Researcher: The target is a VOC family protein from Bacillota.

Target sequence: MITPFIHFPGKCVEAIQLYERAFKVTDKQVMLFQEAPDNSGMTITSEMSNLVLHATLTICGTIFNMSDTVDTHDAGNMLGFNVMMDSEAEFYTAFDVLSKEGEVLQEIGPQFFSKLYAVLADSFGIRWQIILVLPYVD

Starting minibinder: GEEEDYLELAEELMELMSGIDSREEQRELQQQIATIGQSLQKYGIRDPDTIRSVVREVVEEFLSR

A model of the two together, with the target as the first chain:
């Protein structure tokens, strides 16, 4: 099993909130540095206390691992996530939420594989291809 | 125009997928075709007949597994 993980530069809480607005998210578990066990051996500064030590959440049926680090991060352009949207309402919600402070890489339009398709980089640089599920014909 | 051609091809894809009983398998196939579609776009392949041939080949392979 392969599970994607994302390190955020101190903004993991904000990222989780963004994805909760954009997508169906279930099974969210978040541990902040201030919640780490006392016997962990970590020295926790005040700057770290509200950062995410570890989070898990299921985004549209896929488990993601997320945490904060102090380094500068670059998402690049090689990787992205395909997200199947079950309805037009869900499609437009995801597009509107992600594009507000993100970048539209391909505008909403029909494709030969879907009636609604768009490509975005969110405000953290994560790339999303959002695809409306075609209705079952039978 | 190009958008009308794409919508027609998407309708054809729905018909090709109609033989698949699982909604999850239909989504898997559509997602695979979407990935191929991005590649075709990057290489400038826009001819509807060429796209139709590729899509039908991919669907036939999916159904044979």
């Amino acid at each position: 099993m392969i599970t994607p993980f994302i390190h955020f530069p101190g903004k993991c809480v904000e990222a989780i909130q963004l994805y909760e607005r954009a997508f169906k998210v279930t099974d969210k578990q978040v541990m902040l540095f201030q919640e780490a066990p006392d016997n962990s051996g970590m020295t926790i500064t005040s700057e770290m206390s509200n950062l995410v030590l570890h989070a898990t959440l299921t985004i549209c049926g896929t488990i993601f691992n997320m945490s904060d680090t102090v380094d500068t991060h670059d998402a690049g352009n090689m990787l992205g996530f395909n997200v199947m949207m079950d309805s037009e309402a869900e499609f437009y919600t995801a597009f509107d939420v992600l594009s507000k402070e993100g970048e539209v890489l391909q505008e909403i339009g029909p494709q030969f594989f879907s009636k609604l398709y768009a490509v975005l980089a969110d405000s953290f640089g994560i790339r999303w291809q959002i695809i409306l599920v075609l209705p079952y014909v039978d | 125009g190009e958008e009308e051609d794409y919508l027609e091809l998407a309708e054809e894809l729905m018909e090709l997928m109609s033989g698949i009983d699982s909604r999850e398998e239909q989504r898997e196939l559509q997602q695979q075709i979407a990935t191929i579609g991005q590649s075709l776009q990057k290489y400038g392949i826009r001819d509807p007949d060429t796209i139709r041939s590729v899509v039908r080949e991919v669907v036939e392979e999916f159904l044979s597994r």

Modeller: Every structure and every effect on binding discussed here is a computed prediction, not a measurement.

Researcher: The first step is T35S, in the binder's second helix. What happens?

Modeller: It is predicted to be tolerated, with binding about the same. T35 hydrogen-bonds to the target's N82, whereas serine makes no lasting contact, so that bond seems dispensable. The starting design stays.

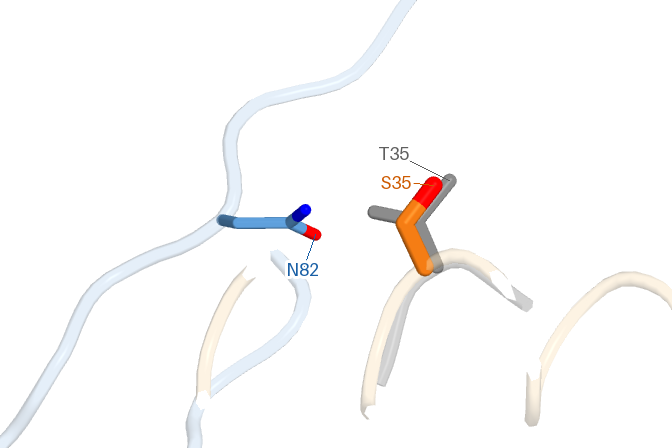
T35S beside the target's N82, with the old side chain in gray, the new one in orange and target residues in blue. Dashes in these pictures mark polar contacts in a single prediction; the text follows the consensus of the predictions, so the two can differ.

Researcher: What about S18K in the first helix together with Q31L in the second?

Modeller: The pair is predicted to strengthen binding, and both are carried forward. Binder position 18 loses steady contact with the target's V137, while L31 lies against the target's N82 and M84 as glutamine did. Hydrogen bonds from the binder's A10 and T35 also disappear. Leucine may suit the nonpolar methionine better, but neither mutation can be credited alone.

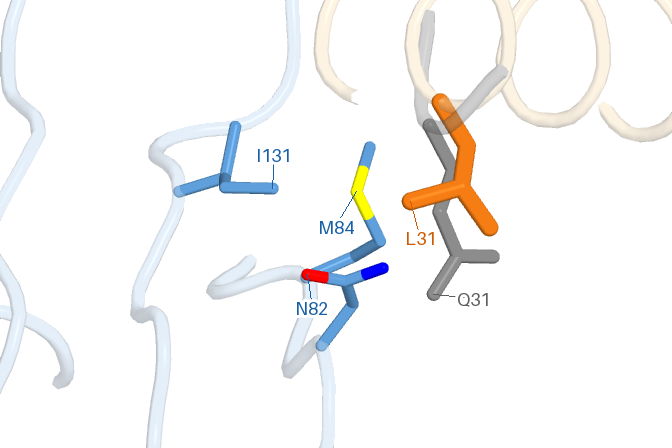
Q31L with the target's N82, M84 and I131.

Researcher: And L13W, in the first helix?

Modeller: That variant is expected to be a weaker binder than the best design so far, so leucine stays. L13 touches the target's F113; tryptophan also reaches F112 and L134 and hydrogen-bonds to the F112 backbone. However, the binder's E3 and Y6 lose contact with the target's P110, suggesting that the bulky ring displaces the start of the helix.

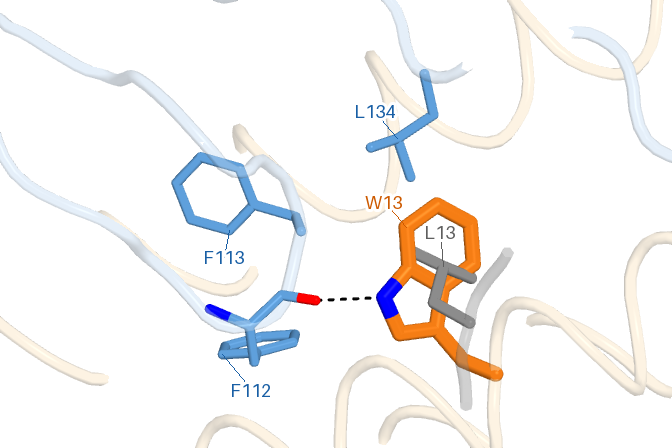
L13W with the target's F112, F113 and L134.

Researcher: How does Y6N, earlier in that helix, fare?

Modeller: The predicted effect is neutral, and it is not kept. Tyrosine rests against the target's P110, Q111 and F112. Asparagine gives up F112 but hydrogen-bonds to the P110 backbone, and the binder's A10 regains its backbone bond to the target's F112. These changes may offset each other.

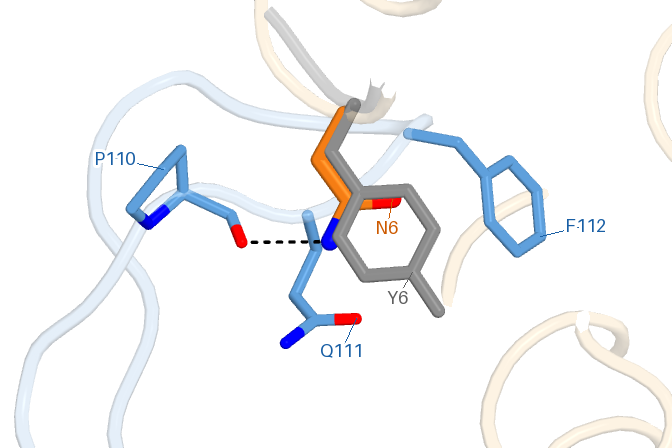
Y6N beside the target's P110, Q111 and F112.

Researcher: What does L13I do?

Modeller: It is predicted to weaken binding greatly and is dropped. The side chain switches from the target's F113 to F112, and the binder's Y6, L7 and M17 lose their respective contacts with the target's P110, K115 and L134. Isoleucine is as hydrophobic as leucine but branches closer to the backbone, which may change how the helix sits.

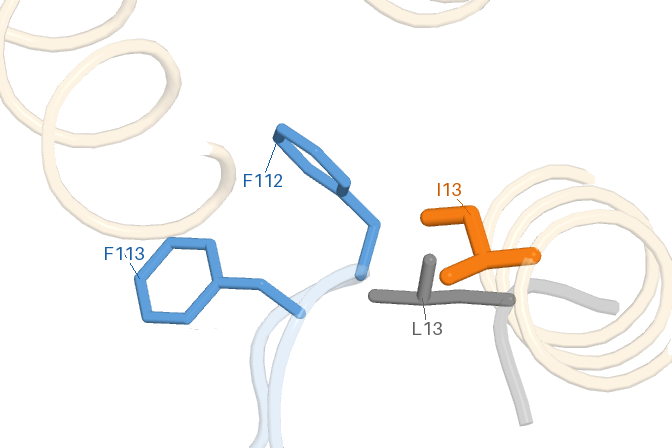
L13I with the target's F112 and F113.

Researcher: Back at binder position 6, what about Y6M?

Modeller: Predicted binding hardly changes, so tyrosine remains. Methionine covers the same target residues, P110, Q111 and F112, while the binder's A10 and L40 gain contacts with that phenylalanine. An aromatic ring appears unnecessary at position 6.

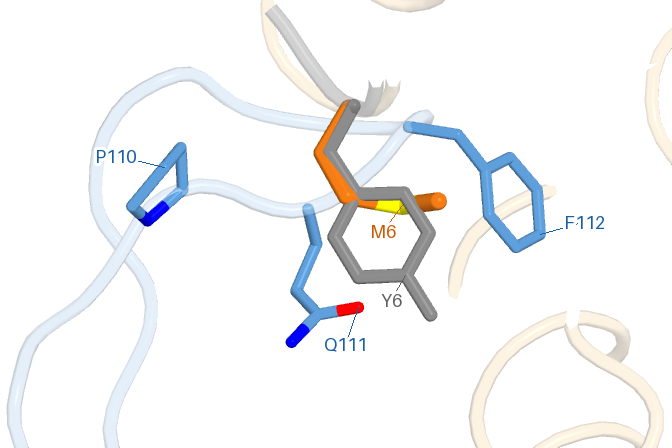
Y6M alongside the target's P110, Q111 and F112.

Researcher: What comes of I33L, in the second helix?

Modeller: This variant is predicted to bind more tightly and becomes the best design so far. Both side chains touch the target's F112, but now the binder's L40 reaches it too, and the binder's R27 meets the target's M84. Leucine generally favors helices more than isoleucine does, and may let this one settle better.

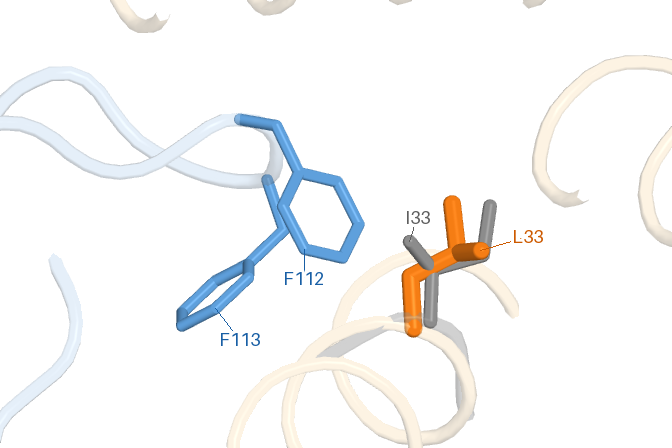
I33L with the target's F112 and F113.

Researcher: With that in place, how does Y6Q do?

Modeller: It is predicted to be tolerated without gain, and is not adopted. Glutamine still touches the target's P110 and Q111, and replaces tyrosine's packing against F112 with a hydrogen bond to its backbone. Elsewhere, the binder's A10 gains contact with the target's F112, while the binder's R23 loses the target's Y136.

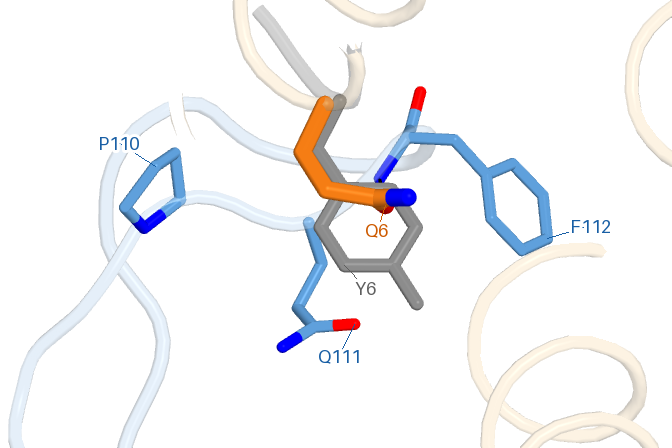
Y6Q beside the target's P110, Q111 and F112.

Researcher: And A34Y, in the second helix?

Modeller: The predicted effect is strongly negative, so alanine stays. A34 touches only the target's F113. Tyrosine adds the target's N82, Y117, Q129 and I131, hydrogen-bonding to N82 and Q129, but the binder's K18 and L31 lose contacts. The ring may wedge apart surfaces that alanine lets come close.

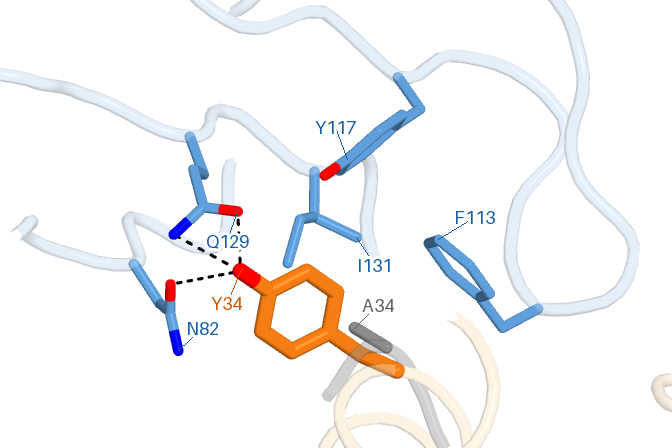
A34Y among the target's N82, F113, Y117, Q129 and I131.

Researcher: What happens with Y6N now that the binder carries L33?

Modeller: Again the predicted effect is neutral, and tyrosine is retained. As before, asparagine stays against the target's P110 and Q111, trading the F112 contact for a hydrogen bond to the P110 backbone.

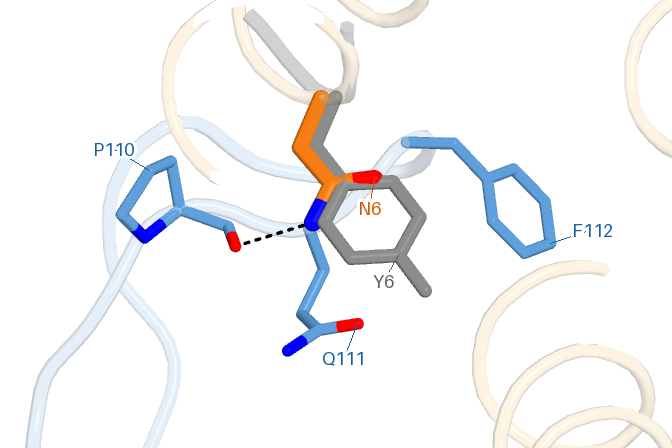
Y6N with the target's P110, Q111 and F112.

Researcher: How about R27K, in the second helix?

Modeller: Lysine is predicted to be tolerated, with no advantage, so arginine stays. Both form a salt bridge with the target's D86 and lie against its M84 and V133, suggesting that either long, positive side chain serves. The binder's R23 also pairs with the target's D86, while the binder's L7 loses the target's K115.

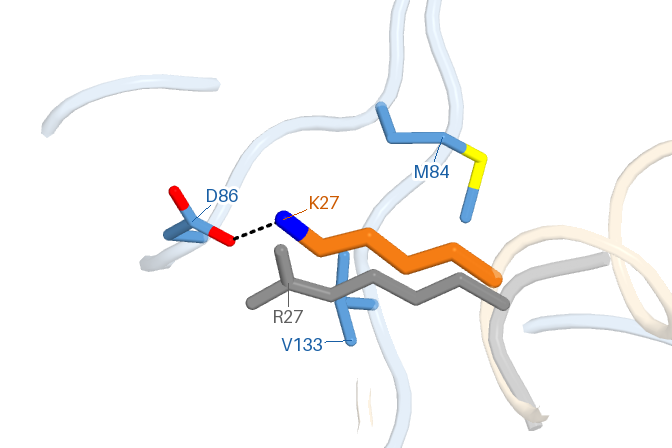
R27K with the target's M84, D86 and V133.

Researcher: What does L9G do in the first helix?

Modeller: It is predicted to be damaging and is discarded. Leucine rests against the target's F112, which glycine hardly reaches. The binder's A10 gains the target's S114, but R27 on the binder loses the target's M84. Lost hydrophobic cover and glycine's tendency to loosen helices could both contribute.

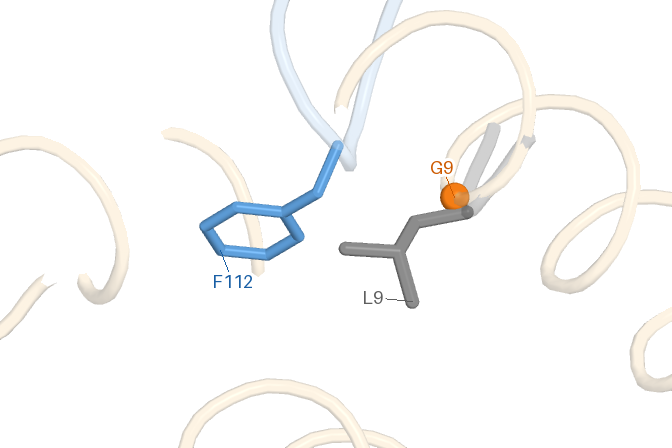
L9G beside the target's F112.

Researcher: The next step combines L13K with S22V, in the loop after the first helix. What is the result?

Modeller: The variant is expected to be a much weaker binder, and neither mutation is kept. Beforehand, L13 touches the target's F113 and L134, and S22 only grazes its Y136. Afterward, the binder cannot be placed reliably, so new contacts are unknown. A charge in that hydrophobic patch is a plausible cause, though the two mutations are not separated.

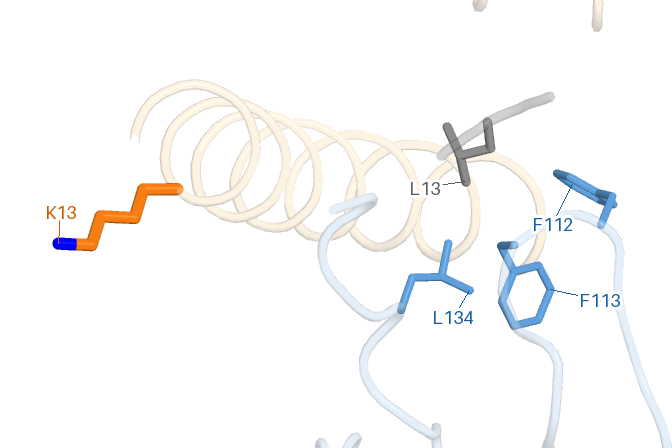
L13K, with the variant overlaid on the earlier design's pose, near the target's F112, F113 and L134.

Researcher: And Q26H, in the second helix?

Modeller: It is predicted to bind about as tightly, so glutamine remains. Histidine keeps the contact with the target's Y136, adds L134 and hydrogen-bonds to the P135 backbone. The binder's L7, M17 and K18 lose contacts, perhaps cancelling those gains.

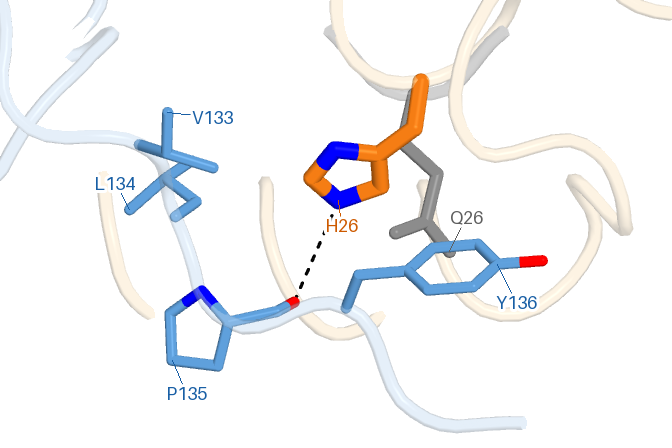
Q26H with the target's V133, L134, P135 and Y136.

Researcher: What about L33D?

Modeller: Aspartate is predicted to be severely damaging, and leucine stays. It still touches the target's F112, but burying a negative charge against a nonpolar ring is probably costly. The salt bridge between the binder's E11 and the target's K115 also disappears, although the binder's A10 gains the target's S114.

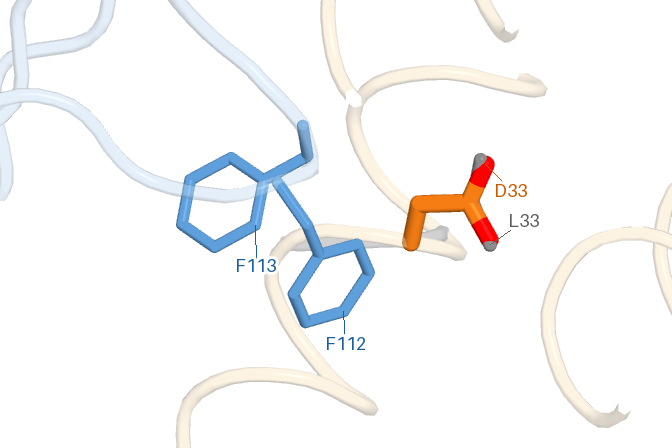
L33D beside the target's F112 and F113.

Researcher: How does A10L, in the first helix, fare?

Modeller: It is predicted to be advantageous, giving a new best design so far. Alanine only brushes the target, whereas leucine nestles against its F112, F113, S114, K115 and L134, apparently filling spare room. The binder's Q26 and Q38 also gain contacts. Together these seem to outweigh losses at the binder's L7 and L13 and of its E11 salt bridge.

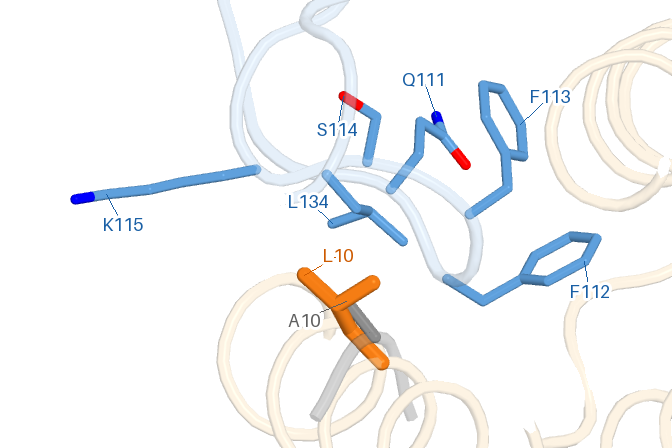
A10L among the target's Q111, F112, F113, S114, K115 and L134.

Researcher: And L10F at that same position?

Modeller: That variant is predicted to bind more weakly, so leucine is kept. Phenylalanine touches the same target residues. The binder's L13, L33 and Q38 gain contacts, while its Q26 loses the target's V137. The contacts do not readily explain the decline; the rigid ring may simply fit less well.

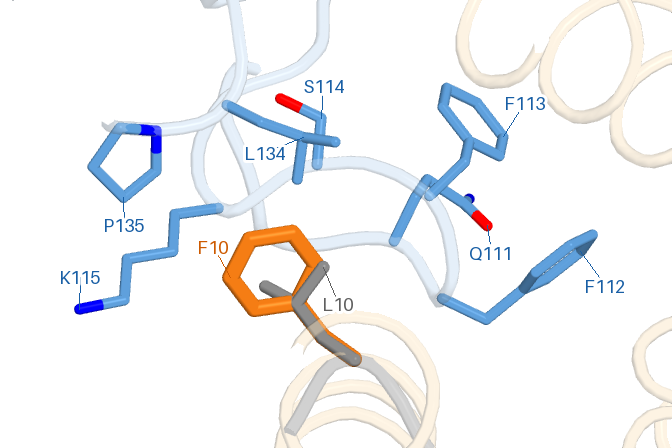
L10F among the target's Q111, F112, F113, S114, K115, L134 and P135.

Researcher: Which design is best overall?

Modeller: The one carrying A10L, S18K, Q31L and I33L. It is expected to be a much stronger binder than the start, and its interface is predicted with confidence.

Final sequence: GEEEDYLELLEELMELMKGIDSREEQRELQLQLATIGQSLQKYGIRDPDTIRSVVREVVEEFLSR

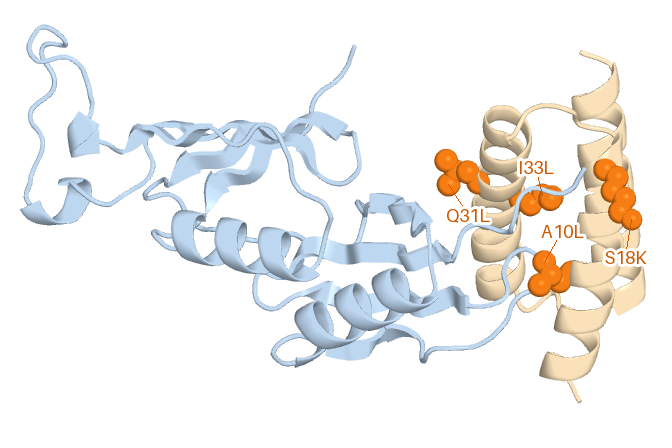
The whole final complex, with the target in pale blue, the binder in pale orange and side chains that differ from the start as orange spheres.

Researcher: What does this target want from a binder?

Modeller: The predictions favor well-fitted hydrophobic cover around the target's F112, F113 and L134, supplied by the binder's L9, L10, M14, M17, A34, L40, I51 and V55. At binder position 10, leucine does better than either alanine or phenylalanine. It is also the preferred residue among those tried at 13 and 33, although neither keeps a steady target contact in the final model. The binder's L31 lies against the target's M84, but its predicted benefit is seen only alongside K18.

Polar contacts surround that patch. Binder position 27 suits arginine or lysine opposite the target's D86. The binder's Q30 hydrogen-bonds to the target's backbone at F113, L132 and L134, and its Q38 to the target's N82 and Q129, though no step varies either glutamine. Binder positions 6, 26 and 35 accept the substitutions tried.

The predictions argue against glycine at binder position 9, tryptophan or isoleucine at 13, a large ring at 34, and charge at 33 or probably 13. They favor side chains that fit over those that merely touch more of the target.